# A Minibinder for Ribonuclease VapC, Side Chain by Side Chain

Our target was the bacterial ribonuclease VapC.

Target sequence: MNVVDSSGWIEFFRAGPNGPIFKAVIDDRHRLLVPTLSLFEVCRVLSRKVPDAVVARCLDVMRLGRVVDLTDARAVAAAHVAREHNLAMADAVMLSIAREFNATLWTQDADYAGLAGVRYFPKPSPG

Starting binder sequence: MSEKENKDIAVDFLVKKTPDDKEFGKKLKEARDDKDKLKKIVEDYFEKNPSIDVLRYIIFFFSLL

Every structure and every effect on binding described here was computed, and none was measured in a laboratory.

## Helix 4 and the target's surface

We began on the binder's fourth helix. After Phe62→His, the predicted affinity for the target was lower. Phe62 had rested against the target's Val50 and Pro51, and with histidine there, the binder could not be placed reliably. A smaller, more polar ring probably made a poorer partner for those nonpolar side chains. The starting design remained the parent sequence, meaning the best design so far, on which each variant was built.

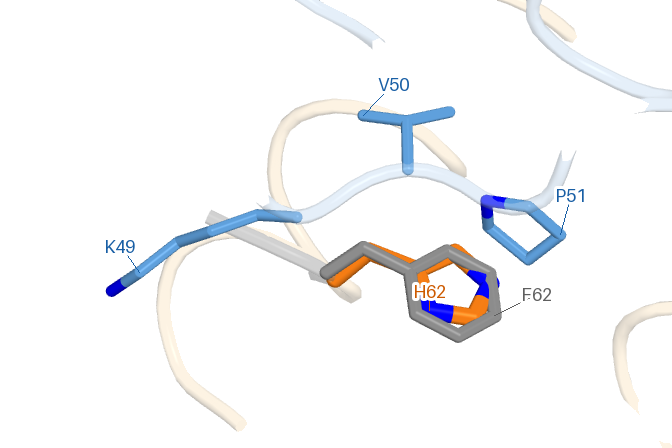
Phe62→His near the target's Lys49, Val50 and Pro51, with the old side chain in gray, the new one in orange and target residues in blue. The close-ups each come from a single predicted structure, whose polar contacts are dashed; the text follows the consensus of the predictions, so the two can differ.

In the variant combining Arg56→Met and Phe62→Asp, predicted recognition of the target was far poorer than in the parent sequence. Arg56 had hydrogen-bonded to the backbone of the target's Phe12 while lying against Phe12, Phe13 and Ala15. Methionine could not donate that bond, and aspartate brought a charge to a nonpolar site. No convincing complex emerged, and either substitution could have been responsible.

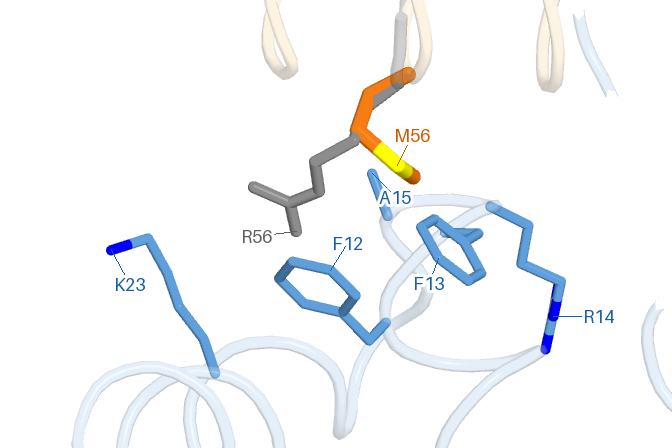
Arg56→Met, with the variant laid onto the earlier design's pose, near the target's Phe12, Phe13 and Ala15.

What about position 56 alone? Should the binder carry Arg56→Leu, the prediction said, its affinity would fall steeply. Again there was no dependable binding pose. Hydrophobic bulk was apparently no replacement for arginine's long reach and its hydrogen bond to the target's backbone.

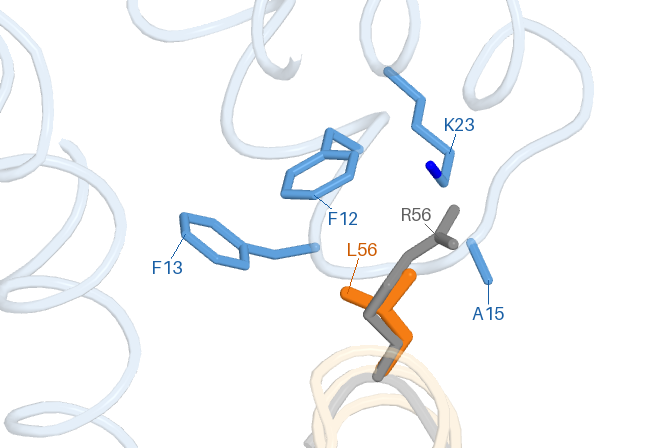
Arg56→Leu beside the target's Phe12, Phe13, Ala15 and Lys23.

Our calculations indicated that Lys17→Gln with Leu55→Phe strongly disfavored complex formation. Lys17, on helix 1, had made no lasting contact, whereas Leu55 had nestled against the target's Phe13, Arg57 and Cys58. The variant's placement was uncertain. The larger ring at 55 was the natural suspect, although this pair could not establish that.

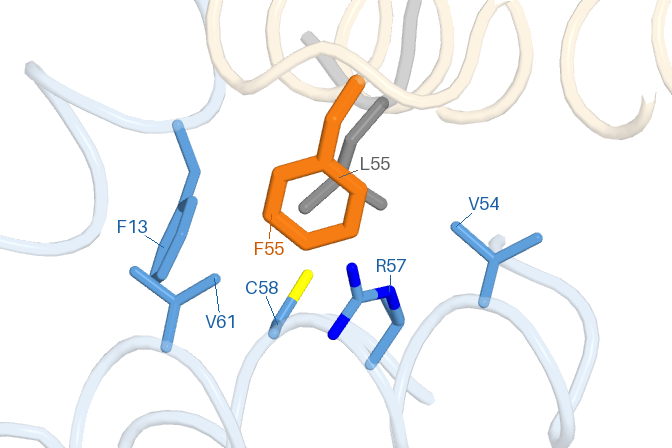
Leu55→Phe among the target's Phe13, Val54, Arg57, Cys58 and Val61.

The Phe62→Arg substitution sharply reduced predicted affinity. The packing against the target's Val50 and Pro51 gave way to an unsettled pose. As with histidine, the likely trouble was polarity facing a nonpolar patch, this time with a full charge.

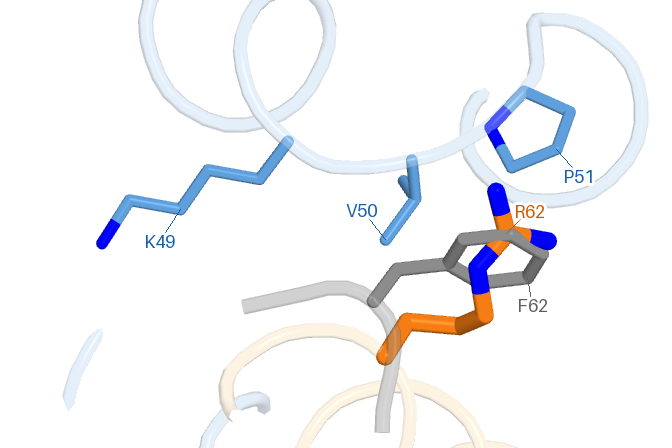
Phe62→Arg facing the target's Lys49, Val50 and Pro51.

When Ile59→Val was applied to the binder, predicted binding went up by a large margin. Valine, just one carbon smaller, kept touching the target's Phe13, Arg14 and Val50 but let go of Cys58. Its neighbors changed too: the binder's Phe60 and Ser63 both reached the target's Arg14, Ser63 with a hydrogen bond, while Leu55 lost the target's Phe13. Perhaps the smaller side chain let helix 4 settle toward Arg14. This variant became the parent sequence.

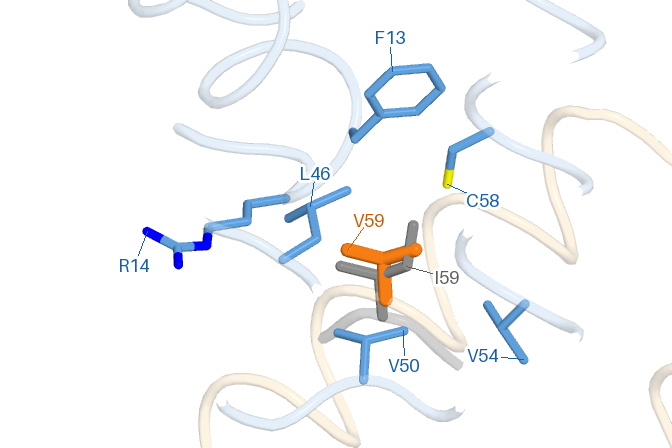
Ile59→Val surrounded by the target's Phe13, Arg14, Leu46, Val50, Val54 and Cys58.

After Phe62→Lys, the computed affinity was far lower. Phe62 had still covered the target's Val50 and Pro51 in the new parent sequence, and lysine left no trustworthy pose. That patch again seemed to prefer an uncharged, hydrophobic partner.

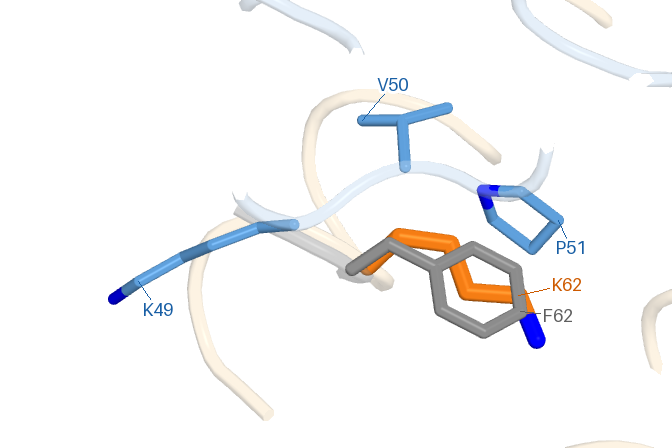
Phe62→Lys next to the target's Lys49, Val50 and Pro51.

In the Phe60→Gln variant, modelled recognition of the target was improved over the parent sequence. Both side chains leaned on the target's Arg14, and elsewhere the binder's Phe46 lost touch with the target's Val54, so the contacts offered no clear explanation. A polar amide may simply have suited the surroundings of that arginine better. We carried Gln60 forward alongside Val59.

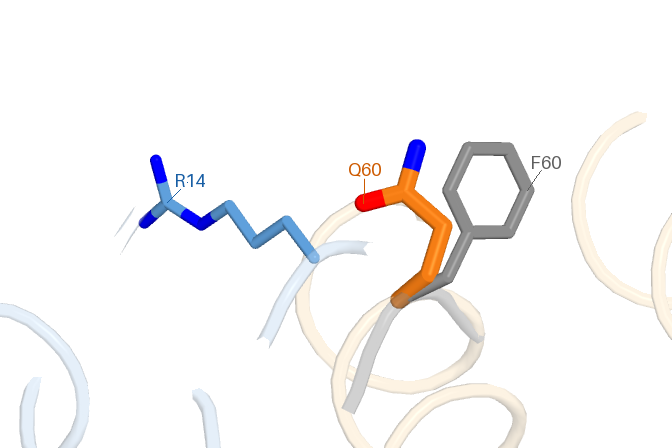
Phe60→Gln alongside the target's Arg14.

## The hydrophobic face of helices 3 and 4

Should the binder carry both Leu55→Phe and Val59→Tyr, its affinity was expected to fall a long way. In the parent sequence, Leu55 met the target's Arg57 and Cys58, and Val59 sat against Phe13, Arg14, Leu46 and Val50. With the aromatic rings in their place, no reliable arrangement was found. Crowding was a plausible cause, but we could not divide the blame.

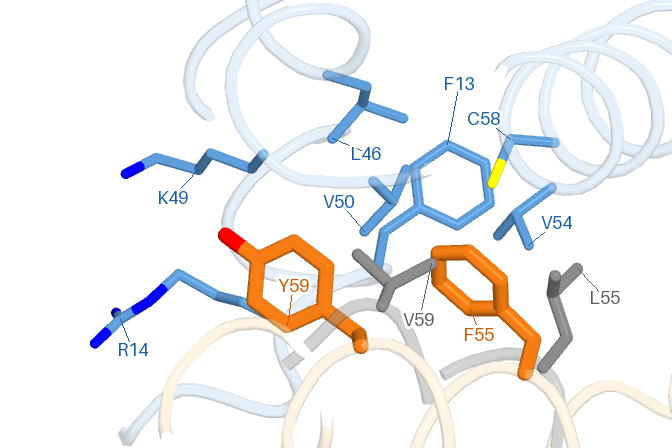
Val59→Tyr and Leu55→Phe with target residues including Phe13, Arg14, Leu46, Val50 and Cys58.

Our calculations indicated that Phe46→Leu together with Ile58→Val favored complex formation. On helix 3, Leu46 kept the contact with the target's Arg57 and regained Val54. Val58 touched that same Val54, as isoleucine had, while the binder's Val59 slipped away from the target's Val50. Smaller side chains may have fitted together better around Val54, though neither was tested alone. Both entered the parent sequence.

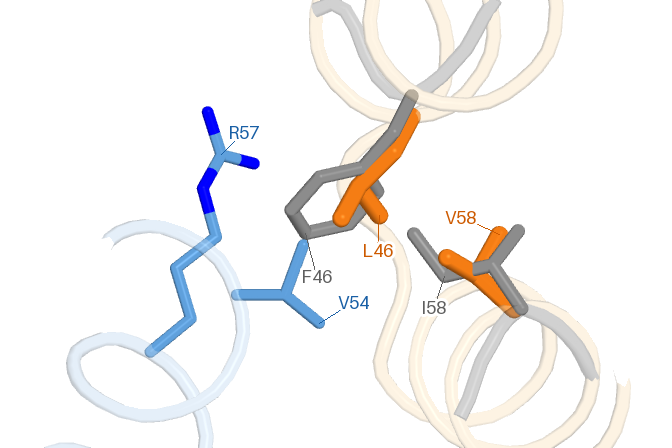
Phe46→Leu and Ile58→Val beside the target's Val54 and Arg57.

The Val59→Trp substitution greatly reduced predicted affinity. By now valine lay against the target's Phe13 and Leu46. Tryptophan added Arg14 and Val50, and the binder's Leu55 and Phe62 picked up packing as well. So where was the cost? The binder's Ser63 lost its hold on the target's Arg14, hydrogen bond included, and its backbone hydrogen bond to Lys49. The bulky ring probably propped that end of the helix away from the target.

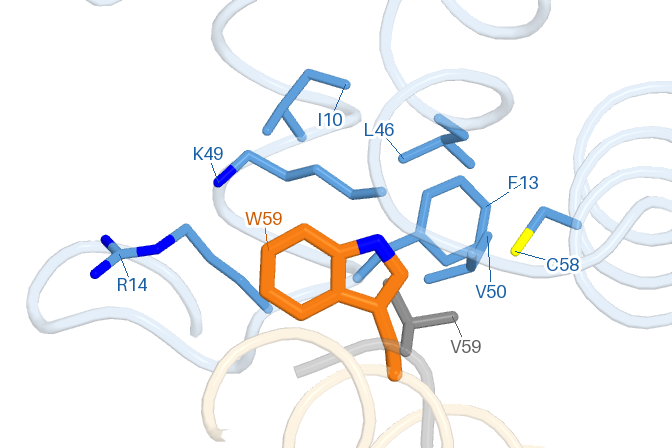
Val59→Trp amid target residues including Phe13, Arg14, Leu46, Lys49 and Val50.

When Val58→Leu was applied, computed binding went down. Valine had rested on the target's Val54, but leucine found no consistent partner. The binder's Ser63 also stopped packing against the target's Arg14, and new contacts, from Lys39 to the target's Pro51 and from Val59 to Arg14, did not compensate. Valine and isoleucine both branch close to the backbone, a shape that may have suited this spot.

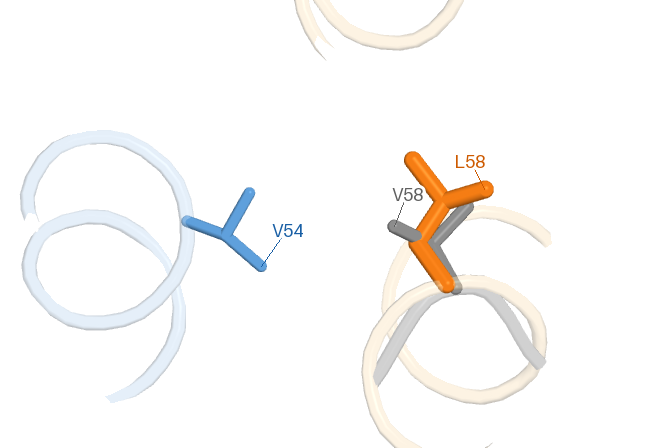
Val58→Leu opposite the target's Val54.

## In and around the binding face

After Lys26→Arg, the predicted affinity was about the same. This helix 2 position kept its positive charge, and neither side chain engaged the target in a sustained way. The parent sequence retained lysine.

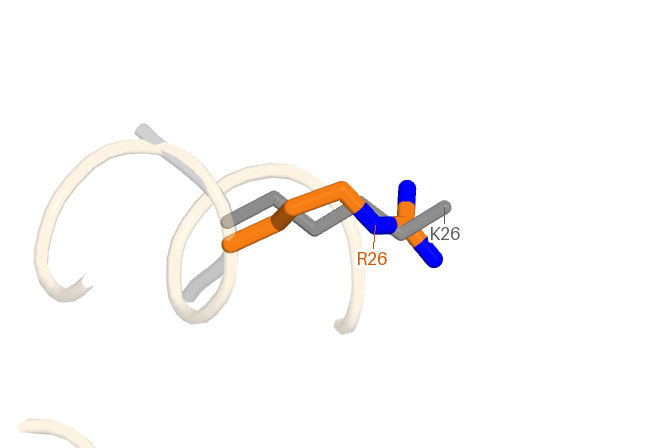
Lys26→Arg, with no target residue close enough to be drawn.

In the variant with Arg32→Val and Ser63→Leu, predicted recognition was roughly equal to that of the parent sequence. Position 32, in a loop, had no stable contact either way. Leu63 gave up serine's hydrogen bond and packing with the target's Arg14, kept the backbone bond to Lys49 and reached Val50. The binder's Ile52 also gained the target's Phe12. New packing may have offset the lost polar contact. Neither substitution was kept.

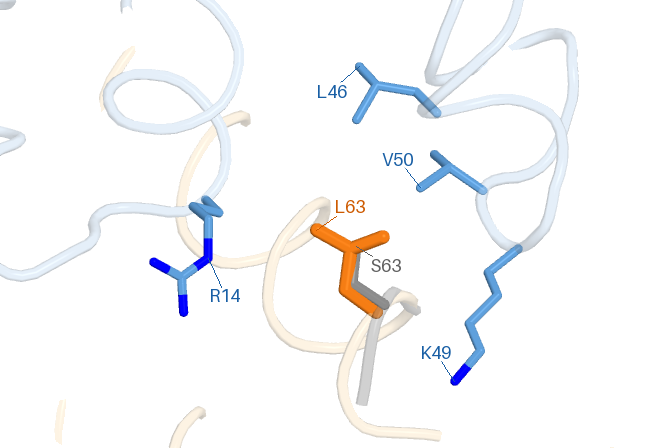
Ser63→Leu near the target's Arg14, Leu46, Lys49 and Val50.

Should the binder carry Asp12→Asn, its affinity was predicted to hold more or less steady. This removed a negative charge from helix 1, at a position with no regular target contact before or after. The parent sequence stayed as it was.

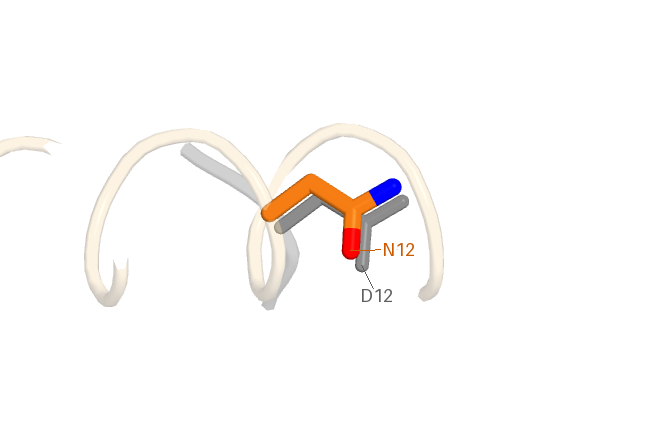
Asp12→Asn on the binder, with no target residue within drawing range.

Our calculations indicated that Leu55→Phe, this time alone, strongly disfavored complex formation. The ring kept leucine's contacts with the target's Arg57 and Cys58 and added Phe13 and Val54. However, the binder's Leu46 and Val58 both lost that Val54, and Ile52 lost the target's Val61. Phenylalanine seemed to make room for itself at its neighbors' expense, which could also have contributed in the earlier pairs containing it. We kept Leu55.

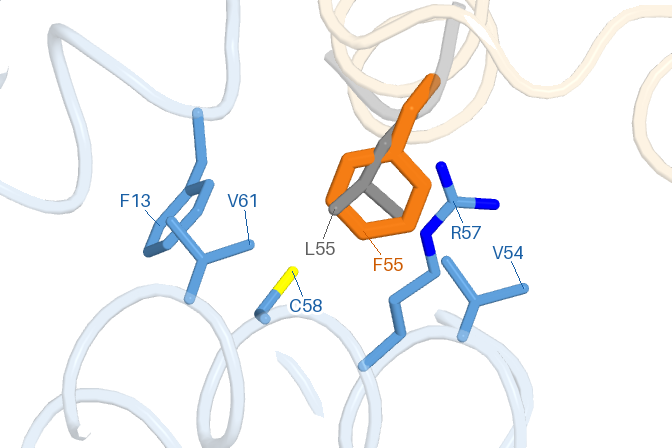
Leu55→Phe against the target's Phe13, Val54, Arg57, Cys58 and Val61.

The Lys48→Ala substitution was essentially neutral with respect to predicted affinity. Although helix 3 contributed to the interface, neither lysine nor alanine here made a persistent contact, and the substitution was not carried forward.

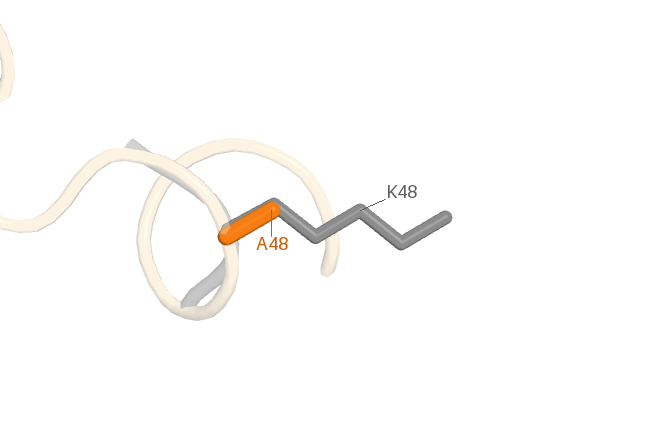
Lys48→Ala, with no target residue near enough to appear.

## The interface as a whole

The best design carried Phe46→Leu, Ile58→Val, Ile59→Val and Phe60→Gln. It was predicted to bind far better than the starting design, and its interface was modelled with confidence.

Final binder sequence: MSEKENKDIAVDFLVKKTPDDKEFGKKLKEARDDKDKLKKIVEDYLEKNPSIDVLRYVVQFFSLL

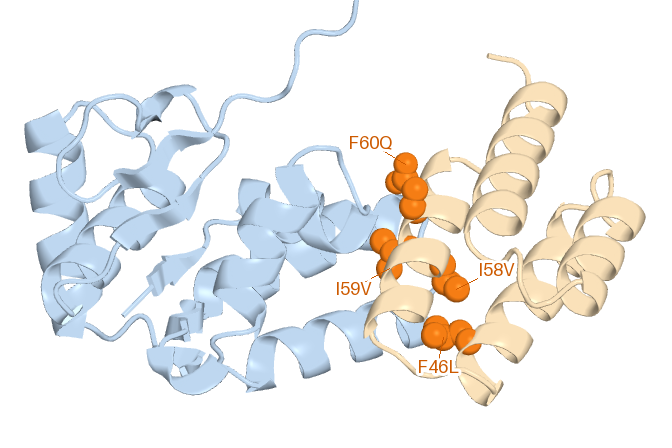
The whole final complex, with the target in pale blue, the binder in pale orange and the side chains that differ from the start as orange spheres.

So what did VapC want from a binder? The predictions favored an interface carried by helix 4, with compact hydrophobic side chains at its center: Leu55 on the target's Arg57 and Cys58, Val58 on Val54, and Val59 on Phe13 and Leu46. Around them, Ile52 met the target's Val61, while helix 3 set Leu46 against Val54 and Arg57, and Glu43 against Pro51.

They also favored arginine at 56, bonded to the backbone of the target's Phe12, and phenylalanine at 62, covering Val50 and Pro51. Beside the target's Arg14, glutamine was preferred to phenylalanine at 60. Ser63 supplied hydrogen bonds, although a variant with leucine there did about as well.

The things to avoid, by these predictions, were aromatic bulk at 55 or 59, leucine at 58, a purely hydrophobic side chain at 56, and polar or charged ones at 62. Single substitutions away from the interface made little difference. Within it, a side chain that left its neighbors room to engage often did better than one that touched more of the target.